# Mutating a minibinder against mitochondrial ATP synthase subunit s

The target is mitochondrial ATP synthase subunit s from Entelegynae, a group of spiders, and the sequence used may cover just one domain.

Target sequence: MLQYLNKCFISKTISSKRTFYQWLNTVFNKVDEQRIKDVGPDRAAAEWLLRCGASVKWKNKDKWVSDYNMLHMEFLPKNVIEEIDASDSCIMNVGFPYLKGLKHLKIIKLHKCSYIEDTCLSMLLAVKDSLQHLEIVSCGNVTDKGILSLARLTNLKLLYLYDLPEVTDREHCLLVLQNNLPKCKLSFPVIPEA

The site is mostly helical, with aromatic, aliphatic and basic side chains near the target's N-terminus and further contacts on later helices and loops. The binder is an 80-residue minibinder that meets it with an N-terminal loop and two helices.

Starting binder: EPPEERIYRPGSEEFYELALWALEETLKNYKEVKELIEEVRKYGTEEDREEFKEDLDEDMHEIKKTLKRLRSGIKAYENQ

Here is the predicted structure of the unmutated complex.
Amino acid sequence: MLQYLNKCFISKTISSKRTFYQWLNTVFNKVDEQRIKDVGPDRAAAEWLLRCGASVKWKNKDKWVSDYNMLHMEFLPKNVIEEIDASDSCIMNVGFPYLKGLKHLKIIKLHKCSYIEDTCLSMLLAVKDSLQHLEIVSCGNVTDKGILSLARLTNLKLLYLYDLPEVTDREHCLLVLQNNLPKCKLSFPVIPEA
Amino acid sequence: EPPEERIYRPGSEEFYELALWALEETLKNYKEVKELIEEVRKYGTEEDREEFKEDLDEDMHEIKKTLKRLRSGIKAYENQ
């Protein structure tokens, strides 16, 4: 029997599987308010971040913590999150309320975060008072609207933006950000065309 | 398919049962995507390979990340 490539079936299969992962990621991201009360906001956020594939660095510690199963050690001191590396993680808007109460969060790196979109960026306002350094790189669902919402983060000292294919008016975004964040070192380089 | 409103924390029995089921489903998806990659390689034109390469590679990457997270969560329960 002769077979040919069924492109419609391939496309439908891809779409169906992506729906499954979007649903499953909601499970990993769902906020557990009782857990926040039980262990405090920094520990609860670290649990969320690590189960989603992100890493955290504690204030006054040099080592990144990436293994969810290492957080169950009872003898850890009272740690507060200073840095988040969410690169290639499944964090999404459903989980961003965990950021509320992270009073020491200084640096966030969002590289290759497929589930980050504009509302996630607006929710960073919850850490406005401490957040100084933000990187957003290769996040395919971020648009001009999300980038413009960053103008409200008036304590930012460094903002690095790169490879954002759904941002269509890069120059407008830069102008608005420069006007609203005059003390921020802003970088949004153009992708080289080979 | 809206998710249930239930809270599933890694280390709980509820999460463990969900993670075992999700692991099995994700392994089925791994096999299916791998077969699609081979079908495109065997029967597709160069244009077909170019058309689907990024999507299939992204799906495989997502599958591998999902397996890692599920196995870590399963380990959280089994190591108690």
């Amino acid at each position: 029997m002769l077979q040919y490539l069924n492109k419609c079936f391939i496309s439908k299969t891809i779409s169906s599987k992506r729906t499954f992962y979007q649903w499953l990621n909601t499970v990993f991201n769902k906020v557990d308010e009782q857990r926040i009360k039980d262990v405090g906001p920094d520990r609860a956020a670290a649990e969320w971040l690590l189960r989603c594939g992100a890493s955290v660095k504690w204030k006054n510690k040099d080592k990144w913590v990436s293994d969810y199963n290492m957080l169950h050690m009872e003898f850890l001191p009272k740690n507060v999150i200073e840095e988040i590396d969410a690169s290639d993680s499944c964090i999404m808007n459903v989980g961003f309320p965990y950021l509320k109460g992270l009073k020491h969060l200084k640096i966030i790196k969002l590289h290759k975060c497929s589930y980050i979109e504009d509302t996630c960026l607006s929710m960073l306002l919850a850490v406005k008072d401490s957040l100084q350094h933000l990187e957003i790189v290769s996040c395919g669902n971020v648009t001009d609207k999300g980038i413009l919402s960053l103008a409200r983060l008036t304590n930012l000292k460094l903002l690095y933006l790169y490879d954002l294919p759904e941002v269509t008016d890069r120059e407008h975004c830069l102008l608005v950000l420069q006007n609203n964040l005059p003390k921020c070192k802003l970088s949004f380089p153009v992708i080289p065309e080979a | 398919e809206p998710p249930e409103e239930r809270i599933y924390r890694p280390g709980s029995e509820e999460f463990y049962e969900l993670a075992l089921w999700a692991l099995e489903e994700t392994l089925k998806n791994y096999k299916e995507v791998k077969e699609l990659i081979e079908e495109v390689r065997k029967y597709g034109t160069e244009e077909d390979r170019e058309e689907f390469k990024e999507d299939l590679d992204e799906d495989m990457h997502e599958i591998k990340k999902t397996l890692k997270r599920l196995r870590s969560g399963i380990k959280a329960y089994e190591n108690q």

Every structure and outcome here is a computed prediction, with no measured affinity behind it. Each design is built on the running best and compared with it.

## T26S

T26S is predicted to improve binding. The threonine, on binder helix 1, only grazes target F20 and Y21, whereas serine hydrogen-bonds to Y21. Losing the methyl group plausibly lets the hydroxyl find a better angle beside these rings. This design becomes the running best.

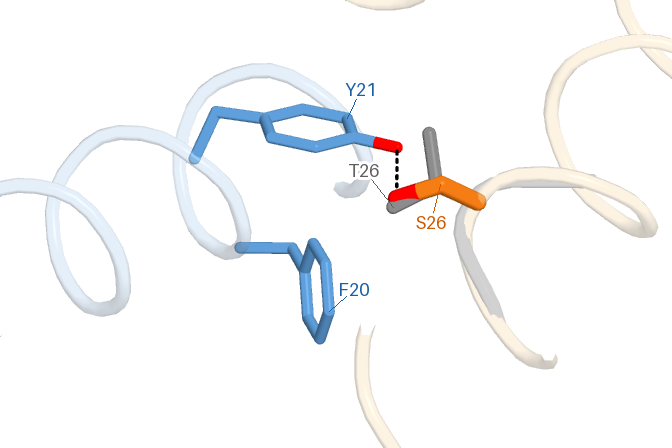
T26S beside target F20 and Y21, with the old side chain gray, the new one orange and target residues blue. In every panel, a dashed line is a polar contact in that particular model; the text counts only contacts that most of the models share.

## S26L, N29Q and D55E

This combination is predicted to bind far more weakly and is dropped. Binder L26 trades the hydrogen bond to target Y21 for nonpolar contact with F20 and Y21. Nearby, Q29 still bonds to target Y21 but no longer to K17. On helix 2, E55 keeps touching target I14 but loses the salt bridge to R18. The lost polar contacts are a likely cause, though no single mutation can be blamed.

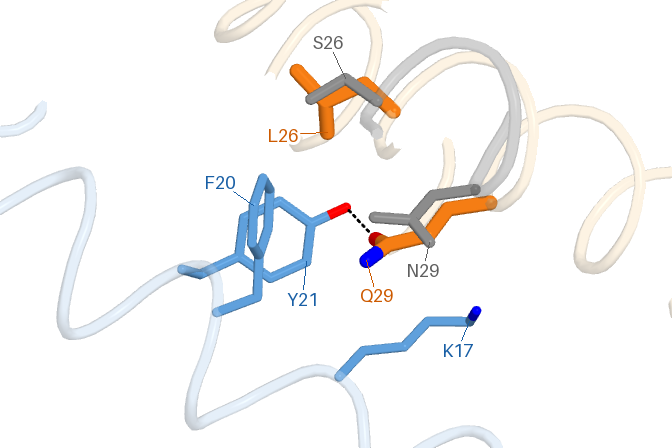
N29Q and S26L with target K17, F20 and Y21.

## Y43M

Y43M leaves predicted binding about the same. Either side chain rests against target Q3 from helix 1, so the aromatic ring appears dispensable. Tyrosine stays.

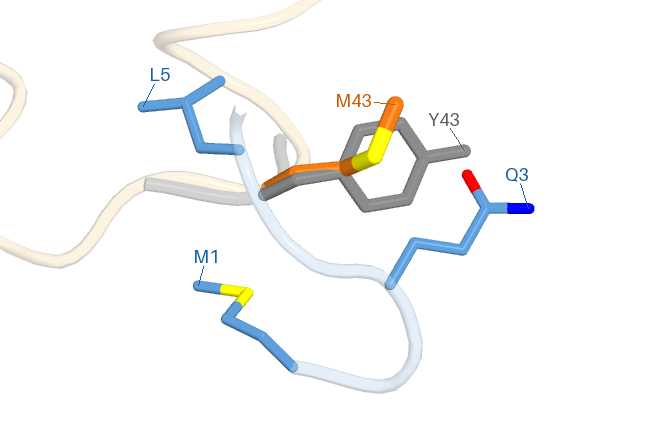
Y43M with target M1, Q3 and L5.

## S26M, E51Y and D59E

Together, these mutations are expected to reduce affinity. Binder M26 lies against target F20 and Y21 without serine's hydrogen bond, and Y51 gives up the salt bridge to target K7 with nothing steady in return. The longer E59 leaves target I14 and R18 for K17 and Y21, hydrogen-bonding to the latter. That new bond seems too little to offset the lost charge pairing, and the running best stands.

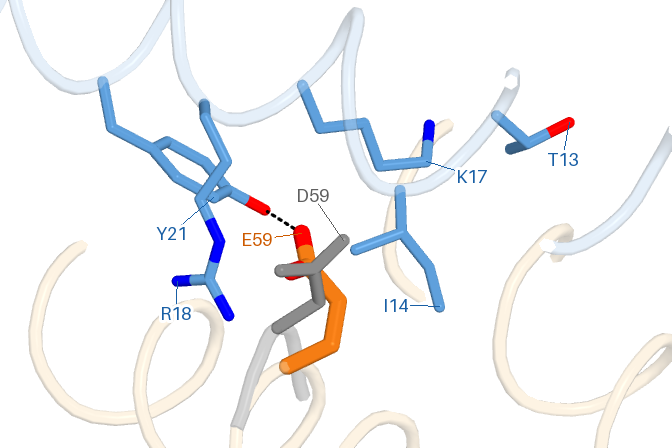
D59E among target T13, I14, K17, R18 and Y21.

## K75R

By the score, K75R makes no real difference. Late in helix 2, lysine and arginine both just brush target N69, so the swap preserves the charge and adds little. It is not kept here.

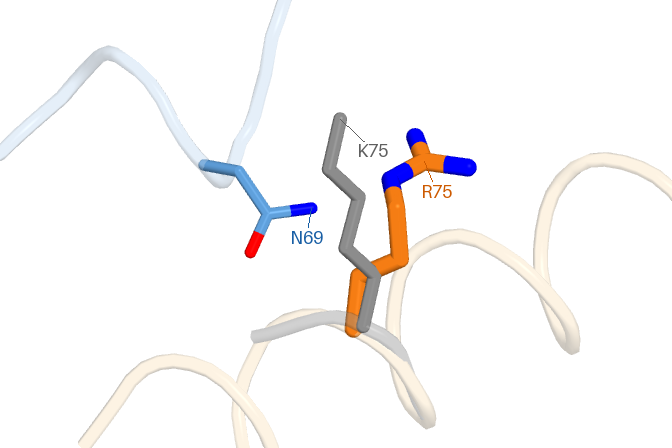
K75R next to target N69.

## L70M

L70M is predicted to be tolerated, without a gain. Both residues sit against target F28 from helix 2, suggesting that either flexible hydrophobic chain can cover this ring. Leucine is retained.

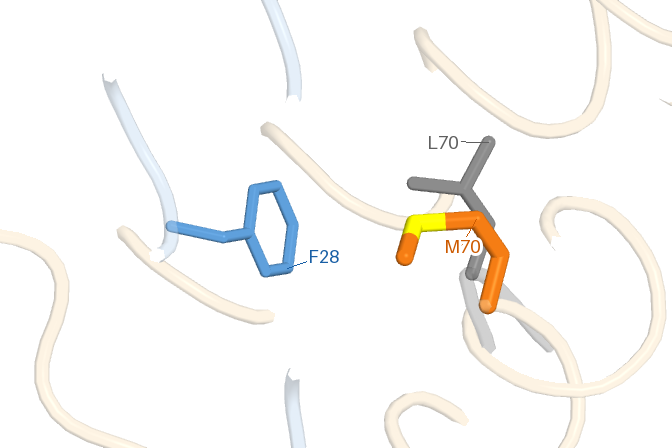
L70M beside target F28.

## E39P

Predicted affinity hardly moves with E39P. Both residues have only marginal contact with target L5, although the salt bridge from binder E51 to target K7 disappears. Proline usually strains a helix, and the contacts don't explain why it is tolerated in helix 1. The mutation is left behind.

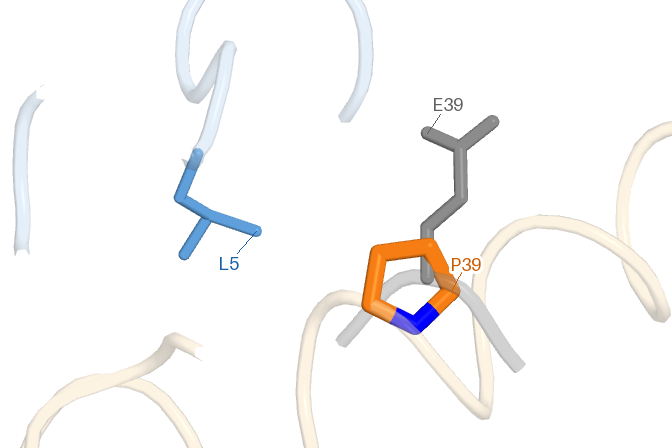
E39P near target L5.

## R9S

R9S is predicted to be neutral. In the running best, this loop arginine forms a salt bridge with target D32, and serine substitutes a hydrogen bond to the same residue. One polar contact apparently serves as well as the other, and R9 remains.

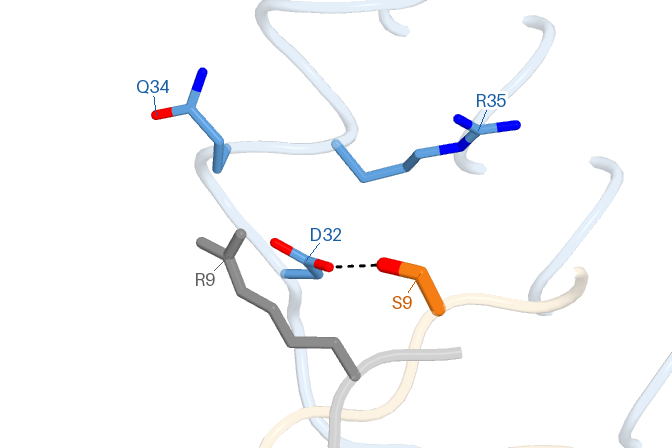
R9S with target D32, Q34 and R35.

## S26F, Y43L and I63M

This design is predicted to impair binding severely and is discarded. Binder F26 meets target F20 and Y21, but the hydrogen bonds from binder positions 26 and 29 to Y21 both vanish. L43 contacts target K7 instead of Q3, while M63 keeps isoleucine's contact with target Y21. Crowding around Y21 is a reasonable inference, since every design with a large residue at 26 has fared worse, but each also carried other mutations.

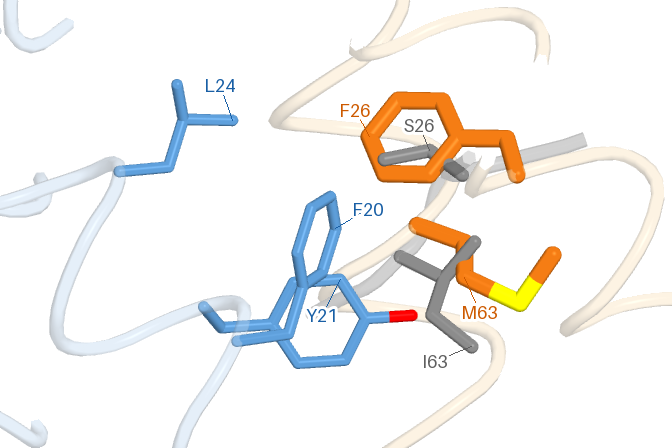
S26F and I63M with target F20, Y21 and L24.

## D55V, E58W and K75T

These helix 2 mutations are inferior by the score and are not adopted. Binder D55 and E58 both form salt bridges with target R18, and neither replacement can. V55 retains contact with target I14, W58 leans on R18 and hydrogen-bonds to target S114, and T75 touches target N69. Stripping acidic partners from the arginine may cost more than these contacts return, though the individual effects are unresolved.

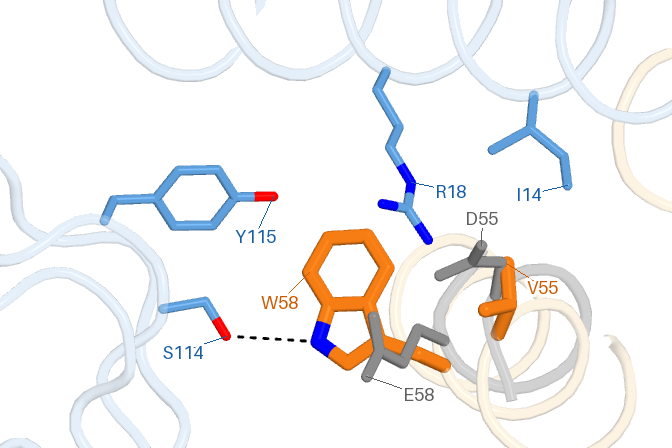
D55V and E58W with target I14, R18, S114 and Y115.

## K65R

K65R is expected to leave affinity essentially unchanged. From helix 2, arginine preserves lysine's salt bridge and backbone hydrogen bond to target D88, and also reaches target S89, C90 and S114. The richer network brings no evident benefit, so lysine stays.

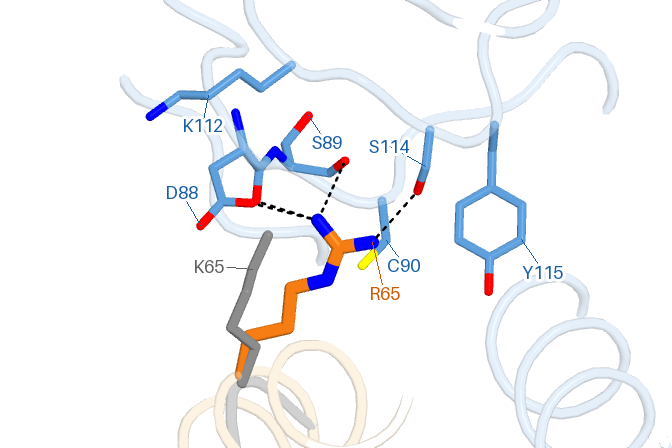
K65R with target D88, S89, C90 and S114.

## Y43F

Y43F is predicted to bind about as tightly as the running best. Removing the hydroxyl loosens contact with target Q3, which, as with methionine, suggests an undemanding position. It is not carried forward.

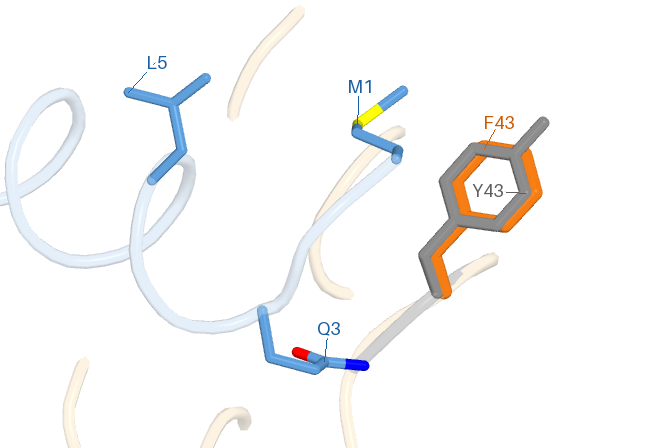
Y43F with target M1, Q3 and L5.

## E25I

The score is largely indifferent to E25I. On helix 1, glutamate already lies against target F20, presumably through its methylene groups, and isoleucine makes the same contact. With no apparent reward for extra hydrophobicity, E25 is kept.

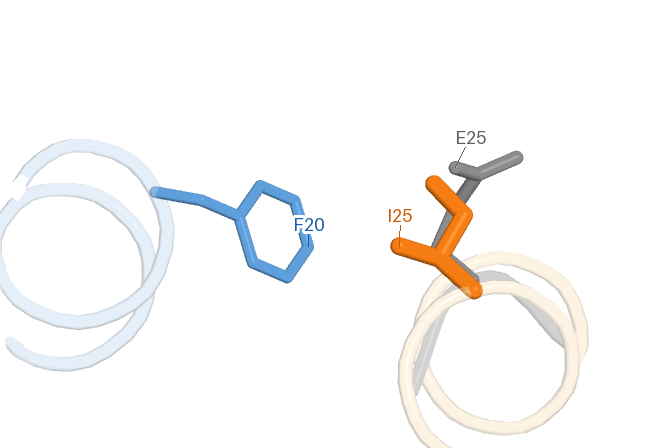
E25I beside target F20.

## E58D

E58D is predicted to be tolerated, with no improvement. The shorter acid loses its salt bridge and scarcely reaches target R18. Binder D55 and D59 remain available to pair with that arginine, which may make this bridge expendable. The running best is unchanged.

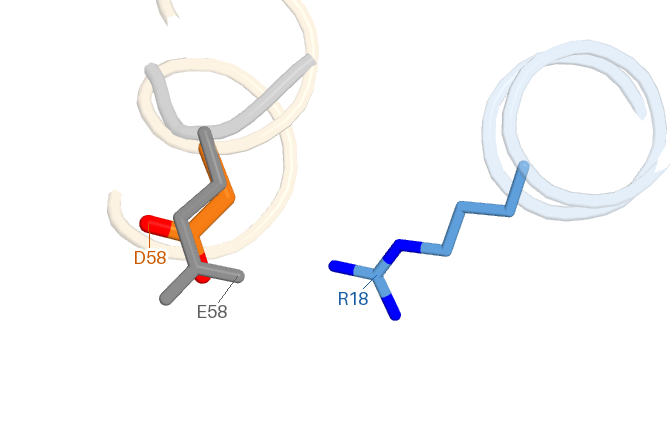
E58D near target R18.

## E4P, G73M and K75R

This trio is predicted to be advantageous and becomes the running best. In the binder's loop, E4 only skims target W23, and P4 has no lasting contact. On helix 2, G73 makes no steady contact, whereas M73 reaches target F28, R51 and Y68, and R75 settles against target N69. Methionine filling unused space is an attractive explanation, especially as K75R alone was neutral. Still, neither G73M nor E4P was tried alone, so the gain belongs to the set.

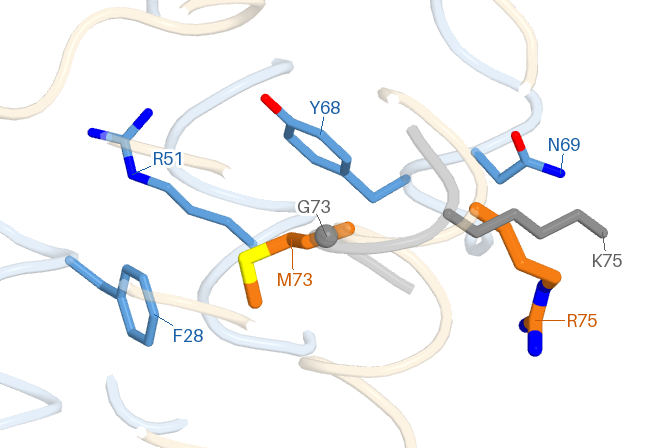
G73M and K75R with target F28, R51, Y68 and N69.

## The final design

The overall best carries E4P, T26S, G73M and K75R. It is predicted to bind much more tightly than the start, with a confidently modelled interface.

Final binder: EPPPERIYRPGSEEFYELALWALEESLKNYKEVKELIEEVRKYGTEEDREEFKEDLDEDMHEIKKTLKRLRSMIRAYENQ

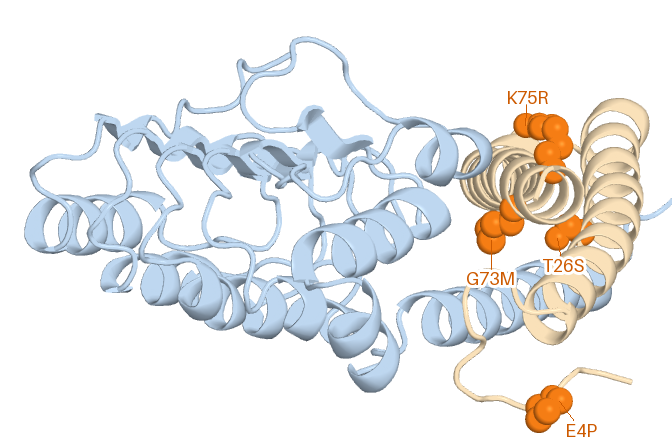
The final complex, with the target pale blue, the binder pale orange and side chains that differ from the start as orange spheres.

## What this target wants

The predictions favor a small hydroxyl at binder position 26, with N29 alongside, both hydrogen-bonding to target Y21. They also favor retaining acids opposite the target's basic residues, particularly binder D55 and D59 at R18. Binder E32 pairs with target K17, and D48 and E51 with K7, although the E51 bridge can lapse without a predicted penalty.

Hydrophobic side chains carry much of the remaining modelled interface. Binder F15, L18, L70 and M73 surround target F28, while binder W21 covers target F20 and W23. Binder L36, F52 and L56 meet the target helix around I10 and I14. Of these, only positions 70 and 73 were varied.

Binder positions 9, 25, 39, 43, 58, 65, 70 and 75 accept the single mutations tried, with little predicted change. The things to avoid are bulk at 26 and disruption of the acidic cluster facing target R18, though both warnings come from designs with several mutations.